Target, a winged helix-turn-helix domain-containing protein from Nitrincola: MTDTYHSTDLSLTAQRSRLLKHFVIIGHVSTIEARDELNIMHPAGRVMELRDAGFIIPMVWEWQDDHNGRPHKIGRYHYFGARACLRKRLAEVLA

Starting antibody Fv: VH: EVQLQQSGAELVKPGASVKLSCKASGYTFTGFYMHWVKQRPGQGLEWIGLINPQFEVAYYNEKFKTRATLTVDKSSSTAYMQLSSLTSEDSAVYYCARRDPGTRYSYFDVWGTGTTVTVSS VL: QIVLTQSPALMAASPGEKVTITCSVSSSSRYSYLHWYQQKSETSPKPWIYGTSNLASGVPIRFSGSGSGTSYSLTISSLEAEDAATYYCQQYSYDPLTFGGGTKLEIK

Co-folded model of the target and the binder:
């Protein structure tokens, strides 16, 4: 079996945990990378849920060509931290 | 000027614990991640883990997870690493290194001065 | 975990020569990138090249980085005595973060 990048658990809780772990370690992810590398079906939705929970995740736009050479505006999410009340929850996810 | 000043050399016995410090200056301590890296003499670099100083939650390389503890003291802008159950394999130089969470490429832009730990019987 | 293999492990070159050192990565994606750190004897590592090809602050323009996928390199267009050091590559795409074993560059 290849790496953990091919997780098959598609529950929303599992997707949010993978995304948050990636944010803490790597620090950012584009929507395309989240789909391709983290198996996140709808990255914007998962980020919105994390933001609603109190995680600080601003987005920056960048231009990327798709496989046909057409330019697209792609979001890149950056992880800046969380409100202090989330410390225990973050520790549980990262355990 | 951004600086990470680490504590002085440690000589310790096998089985003991050591707590290393890394004092940050010249920047907002809680705005950057702190990483710890091990370097044995004549060998490469090995990542130990990271801590976010703002909410004080750590994440560890699985290899070190059972023996390393990362903490911070926000009031003194100081990060700490405690390593327990020391063996001769832990004799190394230990670095703290910071990472800017806001950059496109996540790398260690400032490294500490290093602390040499020697484990001998 | 991702293994980074640097080549050569040790080399010597004369001032003025072009030097290339390489870093092979055991697995990557089209989104991968690589960092390089310079470490001189008895000092801390310094960021040298980040994001594959960007020079860190203060790095002379004789240095360049390139590569993609599983193959990356650091090049010095005209070696100077002060470039004697050990160079480490680092991946920051996969958990755990890993470094190459280093290339020690000496001046003849």
């Amino acid at each position: 079996m290849t790496d953990t990048y091919h997780s098959t658990d598609l529950s929303l809780t599992a997707q949010r945990s993978r995304l948050l772990k990636h944010f803490v370690i790597i620090g950012h992810v584009s929507t395309i990378e989240a789909r391709d590398e983290l198996n996140i079906m709808h990255p914007a939705g998962r980020v919105m849920e994390l933001r609603d929970a109190g995680f600080i995740i601003p987005m920056v736009w960048e231009w990327q060509d798709d496989h046909n050479g057409r330019p697209h505006k792609i979001g890149r999410y950056h992880y800046f931290g969380a409100r202090a009340c989330l410390r225990k929850r973050l520790a549980e996810v990262l355990a | 000027e951004v600086q990470l000043q680490q504590s002085g050399a440690e000589l310790v016995k096998p089985g003991a614990s050591v707590k290393l410090s890394c004092k940050a200056s010249g920047y907002t301590f809680t705005g950057f991640y702190m990483h710890w890296v091990k370097q044995r003499p004549g060998q490469g670099l090995e990542w130990i883990g990271l801590i976010n100083p703002q909410f004080e939650v750590a994440y560890y390389n699985e290899k070190f997870k059972t023996r390393a503890t990362l903490t911070v003291d926000k009031s003194s802008s100081t990060a700490y690493m405690q390593l327990s159950s020391l063996t001769s394999e832990d004799s190394a130089v230990y670095y703290c290194a910071r990472r800017d969470p806001g950059t496109r490429y996540s790398y260690f832009d400032v490294w500490g001065t290093g602390t040499t730990v020697t484990v001998s019987s | 975990q991702i293994v980074l293999t640097q080549s050569p492990a040790l080399m010597a070159a004369s001032p003025g020569e072009k030097v290339t050192i390489t870093c092979s990565v055991s697995s990557s994606s089209r989104y991968s990138y690589l960092h390089w750190y310079q470490q001189k004897s008895e000092t801390s590592p310094k960021p040298w090249i980040y994001g594959t090809s960007n020079l860190a602050s203060g790095v002379p323009i004789r240095f360049s980085g390139s590569g993609s996928g599983t193959s990356y390199s650091l090049t010095i267009s005209s070696l100077e005595a002060e470039d004697a050091a050990t160079y480490y590559c680092q991946q920051y795409s996969y958990d755990p973060l890993t470094f190459g074993g280093g290339t020690k560059l000496e001046i003849k």

The site comprised target residues K21 to H28, a neighboring helix bearing E33 and E37, strand residues including R76, a loop and helix running from Y79 to A95, and T4 and Y5 near the amino terminus. Numbering is sequential along each chain, and antibody residues are marked heavy-chain or light-chain. Nothing was measured: all structures and outcomes were computed predictions. Each round was built on, and compared with, the best design so far, called the baseline.

Round 1 tested heavy-chain Y33L in CDR-H1, where the tyrosine had rested against target Y79. The model suggested that the replacement greatly hindered recognition of the target. No reliable pose emerged, so the cause was uncertain, though leucine may have lacked the reach or the hydroxyl needed there.

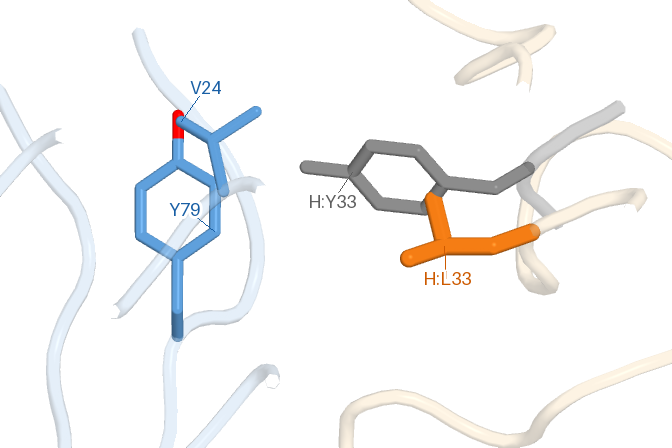
Heavy-chain Y33L is shown with the old side chain in gray, the new one in orange, and target V24 and Y79 in blue. Here and below, any dashes link polar atoms that lie close in one sampled model; some don't hold up in repeat predictions, and the text doesn't count them.

Round 2 introduced heavy-chain V57L in CDR-H2, where valine had touched target R87, L90 and A91. The predicted effect on binding was favorable, and the variant became the baseline. Leucine met the same helical residues, perhaps fitting them more closely with its longer reach. Elsewhere, hydrogen bonds formed from heavy-chain Q54 to the target A82 backbone and from light-chain Y94 to target E37, while heavy-chain Y33 left target Y79.

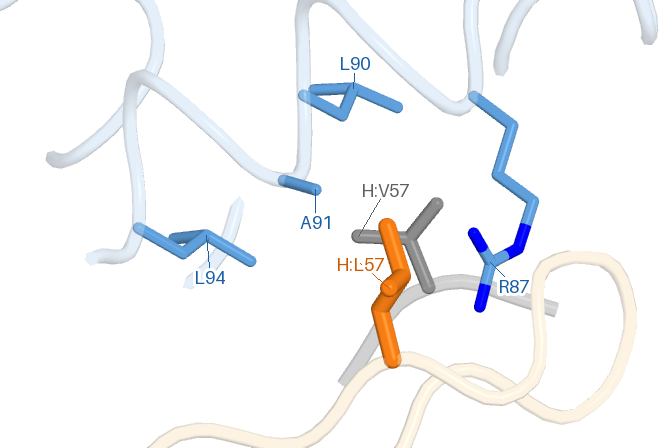
Heavy-chain V57L is shown beside target R87, L90, A91 and L94.

Round 3 reversed a charge in CDR-H3 with heavy-chain R99E. The arginine had hydrogen-bonded to the backbone of target V24. The variant was predicted to be a far poorer binder than the baseline, and it could not be placed with confidence. A backbone carbonyl needs a hydrogen-bond donor, and glutamate probably failed because it offers none.

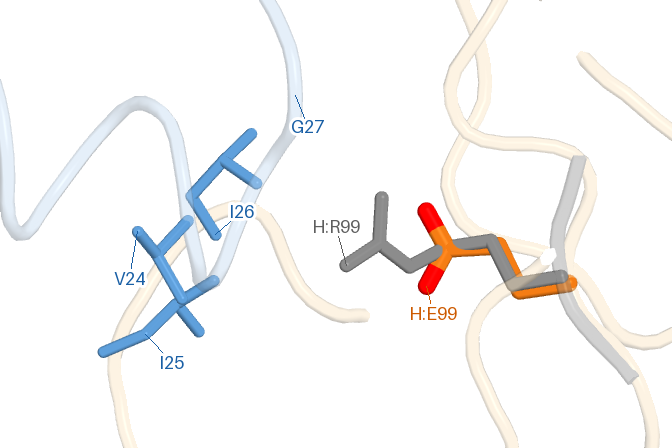
Heavy-chain R99E, laid onto the earlier design's pose, is shown with target V24, I25, I26 and G27.

Round 4 made the replacement light-chain S29I in CDR-L1, where serine had only grazed target E37. The modelled interface bound much worse and had no dependable arrangement. So faint a contact did not explain the loss; possibly the loop could not accommodate a bulky, branched side chain.

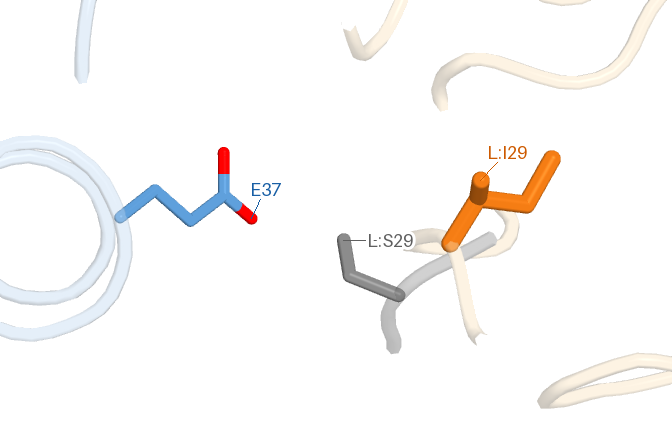
Light-chain S29I is shown near target E37.

Round 5 tested heavy-chain L57I, exchanging the leucine that lay against target R87, L90 and A91 for its isomer. The model indicated that this hindered recognition, and leucine stayed. Isoleucine no longer reached target A91, and nearby heavy-chain F55 lost its packing against target A84 and R87. Since valine had also trailed leucine, branching next to the backbone seemed less suited to this helical face.

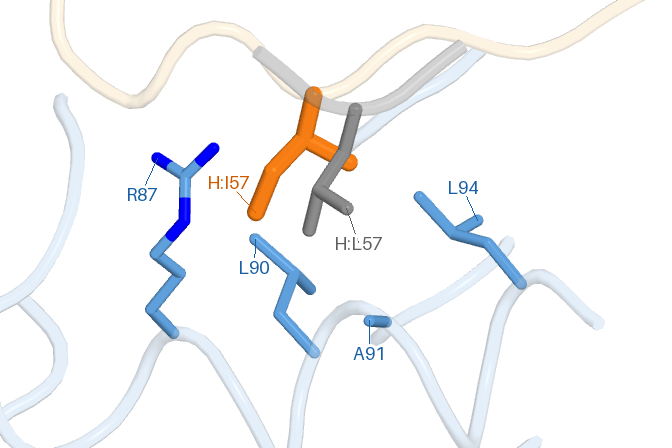
Heavy-chain L57I is shown with target R87, L90, A91 and L94.

Round 6 introduced light-chain Y92V in CDR-L3. The tyrosine had hydrogen-bonded to the target I25 backbone and leaned on target I26. The computed effect on binding was about neutral, and the baseline was kept. Valine merely brushed target I26, which suggested that neither the ring nor its hydroxyl was essential.

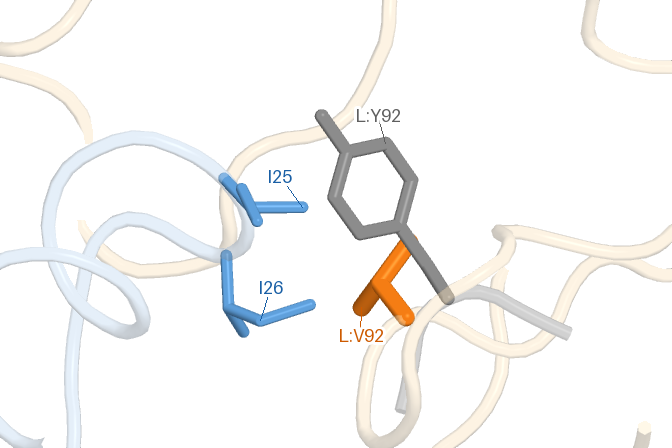
Light-chain Y92V is shown beside target I25 and I26.

Round 7 tested heavy-chain Y59D in CDR-H2, where tyrosine had lain against target K21, I25 and L94 and hydrogen-bonded to that lysine. The variant was expected to bind far more poorly than the baseline, and no trustworthy pose was found. Although aspartate can pair with lysine, it was probably too short and polar to cover this largely nonpolar patch.

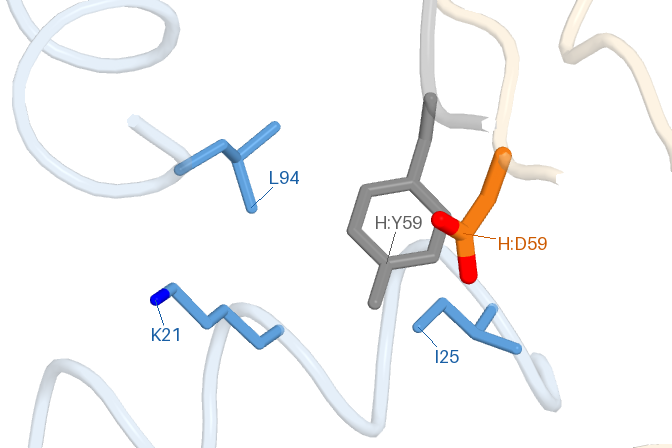
Heavy-chain Y59D is shown with target K21, I25 and L94.

Round 8 made the replacement heavy-chain S106L in CDR-H3, where serine had hydrogen-bonded to the target I26 backbone. For this variant, the interface was predicted to bind worse. Leucine pressed against target I26 without the hydrogen bond, and the pose shifted, with heavy-chain F55 leaving target R83 and A84. Nonpolar bulk appeared to be a poor substitute for a polar link to the backbone.

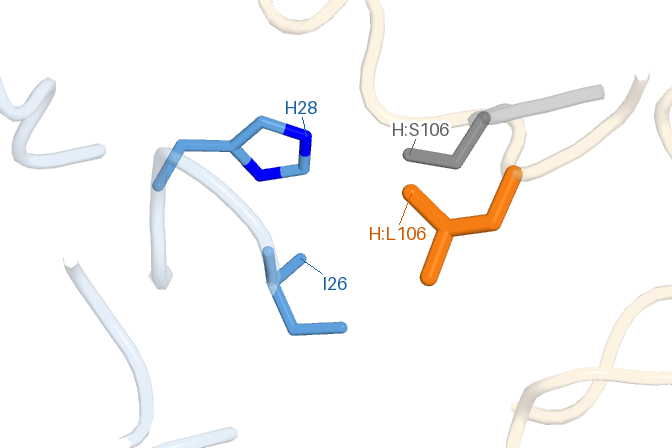
Heavy-chain S106L is shown near target I26 and H28, with the old binder laid onto the new pose.

Round 9 introduced light-chain Y94R in CDR-L3, replacing the tyrosine that had hydrogen-bonded to target E37. The model suggested that this greatly enhanced recognition, and the replacement was carried forward. Arginine formed a salt bridge with target E37 and lay against target Y5, which neighboring light-chain D95 now also engaged. Complementary charge, together with the new hold near the target's amino terminus, probably accounted for the gain.

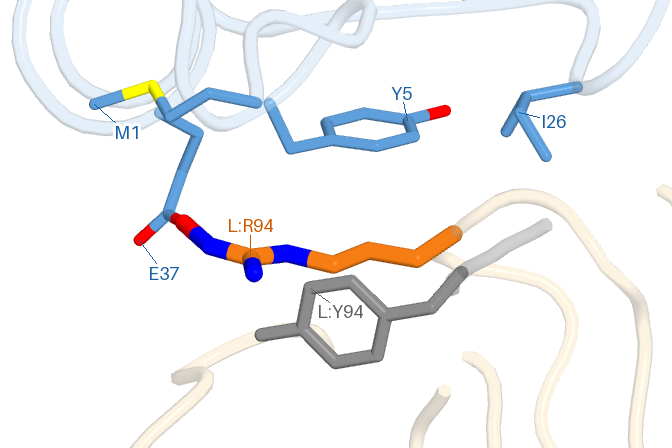
Light-chain Y94R is shown with target M1, Y5, I26 and E37.

Round 10 tested light-chain D95L. The aspartate had touched target Y5 and I25, and its backbone had hydrogen-bonded to that tyrosine. The predicted effect on binding was strongly unfavorable. Leucine kept only the contact with target I25, and light-chain Y33 parted from target H28 and R76. Losing the hold on target Y5 may have outweighed any benefit of a more hydrophobic side chain.

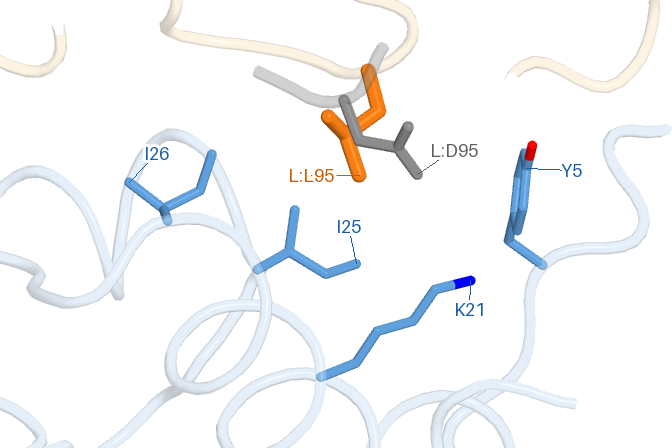
Light-chain D95L is shown beside target Y5, K21, I25 and I26.

Round 11 made the replacement heavy-chain Y59W, enlarging the ring that covered target K21, I25 and L94. The variant was computed to be a much poorer binder than the baseline, and its placement was unreliable. With aspartate also disfavored, the position seemed to need tyrosine's particular size and shape, which aromatic character alone did not supply.

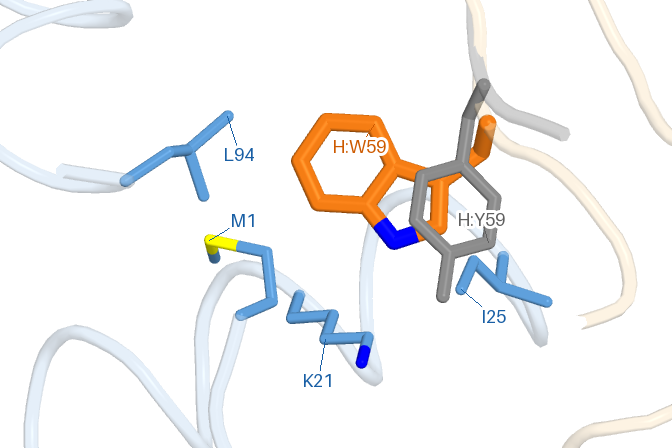
Heavy-chain Y59W is shown with target M1, K21, I25 and L94.

Round 12 introduced light-chain D95Y, again replacing the aspartate that touched target Y5 and I25. The modelled interface bound better, and the variant became the baseline. Tyrosine preserved those contacts and the backbone hydrogen bond to target Y5, spread across target T4, K21 and I26, and hydrogen-bonded to the threonine. Unlike leucine, it covered more surface without releasing target Y5, the likely source of its advantage.

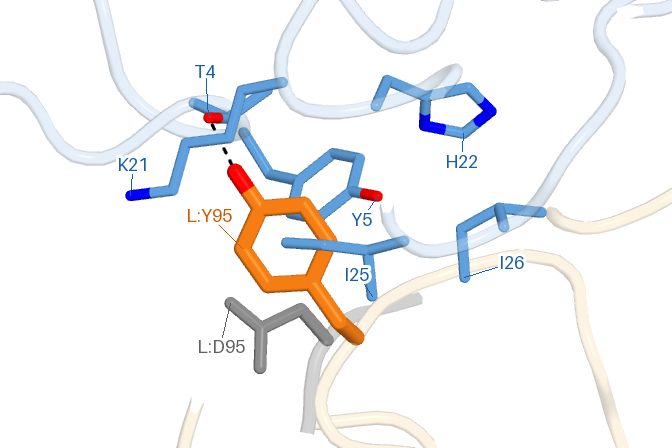
Light-chain D95Y is shown among target T4, Y5, K21, H22, I25 and I26.

Round 13 tested heavy-chain F55L in CDR-H2, where phenylalanine had nestled against target A82, A84, R87 and L90. The model suggested that the replacement hindered recognition. Leucine touched only target R87, although the backbone hydrogen bond to that residue survived. The broad ring probably spanned the junction of loop and helix in a way that leucine could not.

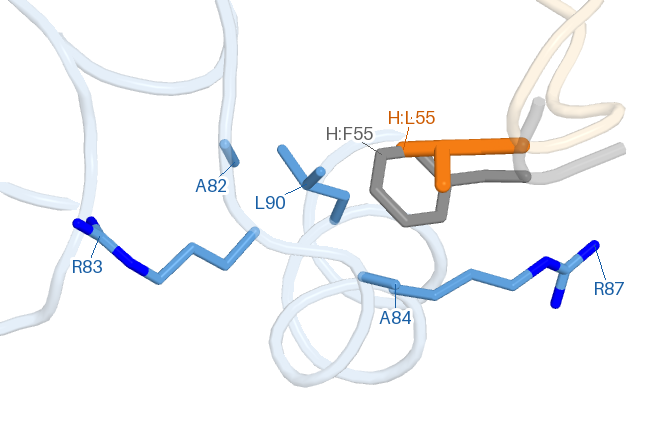
Heavy-chain F55L is shown with target A82, R83, A84, R87 and L90.

Round 14 combined heavy-chain G102H and S106N, both in CDR-H3, with light-chain Y92F. The glycine had scarcely reached target F80, and the serine had hydrogen-bonded to the target I26 backbone. The tyrosine had touched target I26 and made hydrogen bonds with target I25 and H28. The joint effect was predicted to be favorable for binding, and all three replacements were kept.

Histidine settled against target F80, asparagine preserved the serine's hydrogen bond, and phenylalanine lay on target I25 and I26 without the tyrosine's hydrogen bonds. Heavy-chain R99 traded its bond to the target V24 backbone for one to that of I26, while heavy-chain Y33 took over at V24. Added packing with retained backbone recognition may have helped, but no single replacement could be credited.

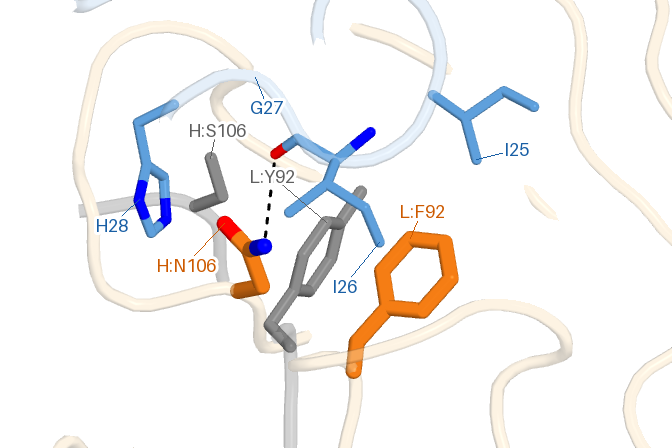
Light-chain Y92F and heavy-chain S106N are shown with target I25, I26, G27 and H28.

Round 15 combined heavy-chain L57V, R99I and H102R. The leucine had covered target R87, L90, A91 and L94, the arginine had hydrogen-bonded to the backbone of target I25 and I26, and the histidine had touched target F80. The variant was predicted to be a far poorer binder than the baseline, with no credible pose. Removing arginine's donors and shortening the leucine were both plausible causes, given earlier rounds, but the three effects could not be separated.

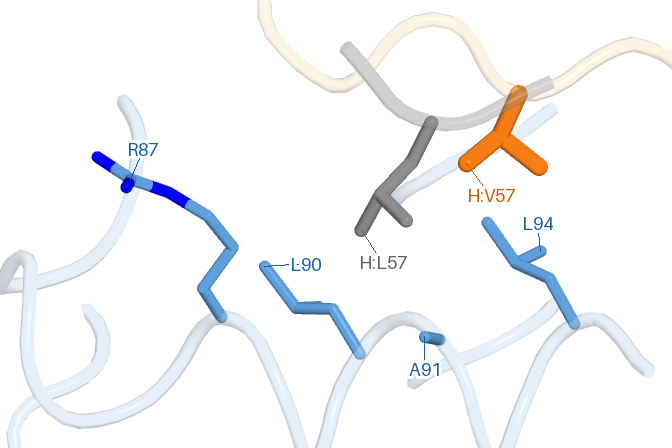
Heavy-chain L57V is shown beside target R87, L90, A91 and L94.

The best design was that of round 14, predicted to bind far better than the starting antibody through a confidently modelled interface. It carried heavy-chain V57L, G102H and S106N, and light-chain Y92F, Y94R and D95Y.

Final design: VH: EVQLQQSGAELVKPGASVKLSCKASGYTFTGFYMHWVKQRPGQGLEWIGLINPQFELAYYNEKFKTRATLTVDKSSSTAYMQLSSLTSEDSAVYYCARRDPHTRYNYFDVWGTGTTVTVSS VL: QIVLTQSPALMAASPGEKVTITCSVSSSSRYSYLHWYQQKSETSPKPWIYGTSNLASGVPIRFSGSGSGTSYSLTISSLEAEDAATYYCQQFSRYPLTFGGGTKLEIK

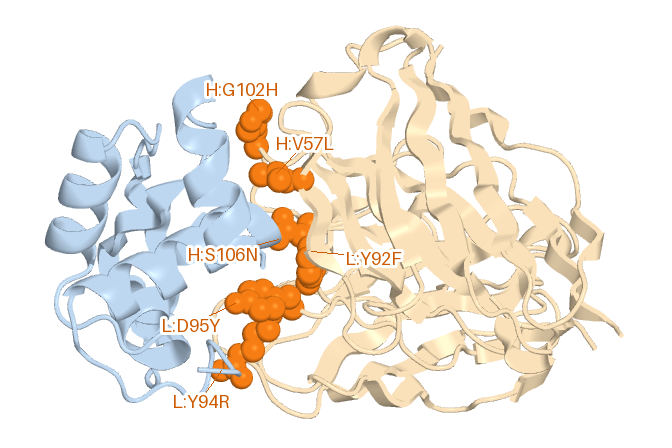
The whole final complex is shown with the target in pale blue, the binder in pale orange, and the side chains that differ from the start as orange spheres.

Taken together, the predictions favored a binder with three features. The first was closely fitted packing along the target helix from A84 to L94, supplied by heavy-chain F55, L57 and Y59, two single aromatic rings flanking a leucine. The second was a set of hydrogen-bond donors for the backbone of target V24 to I26, supplied by heavy-chain Y33, R99 and a small polar residue at 106. The third lay in CDR-L3, where light-chain R94 set a positive charge against target E37 and light-chain Y95 linked target T4 and Y5 to I25 and I26.

Light-chain position 92 tolerated the loss of its hydroxyl, and heavy-chain H102 was supported only in combination. The predictions disfavored leucine at heavy-chain 33, 55 or 106, branching next to the backbone at heavy-chain 57, aspartate or tryptophan at heavy-chain 59, an acid at heavy-chain 99, isoleucine at light-chain 29 and leucine at light-chain 95. Against this target, added hydrophobicity appeared to help only where the shape fitted and the important polar links survived.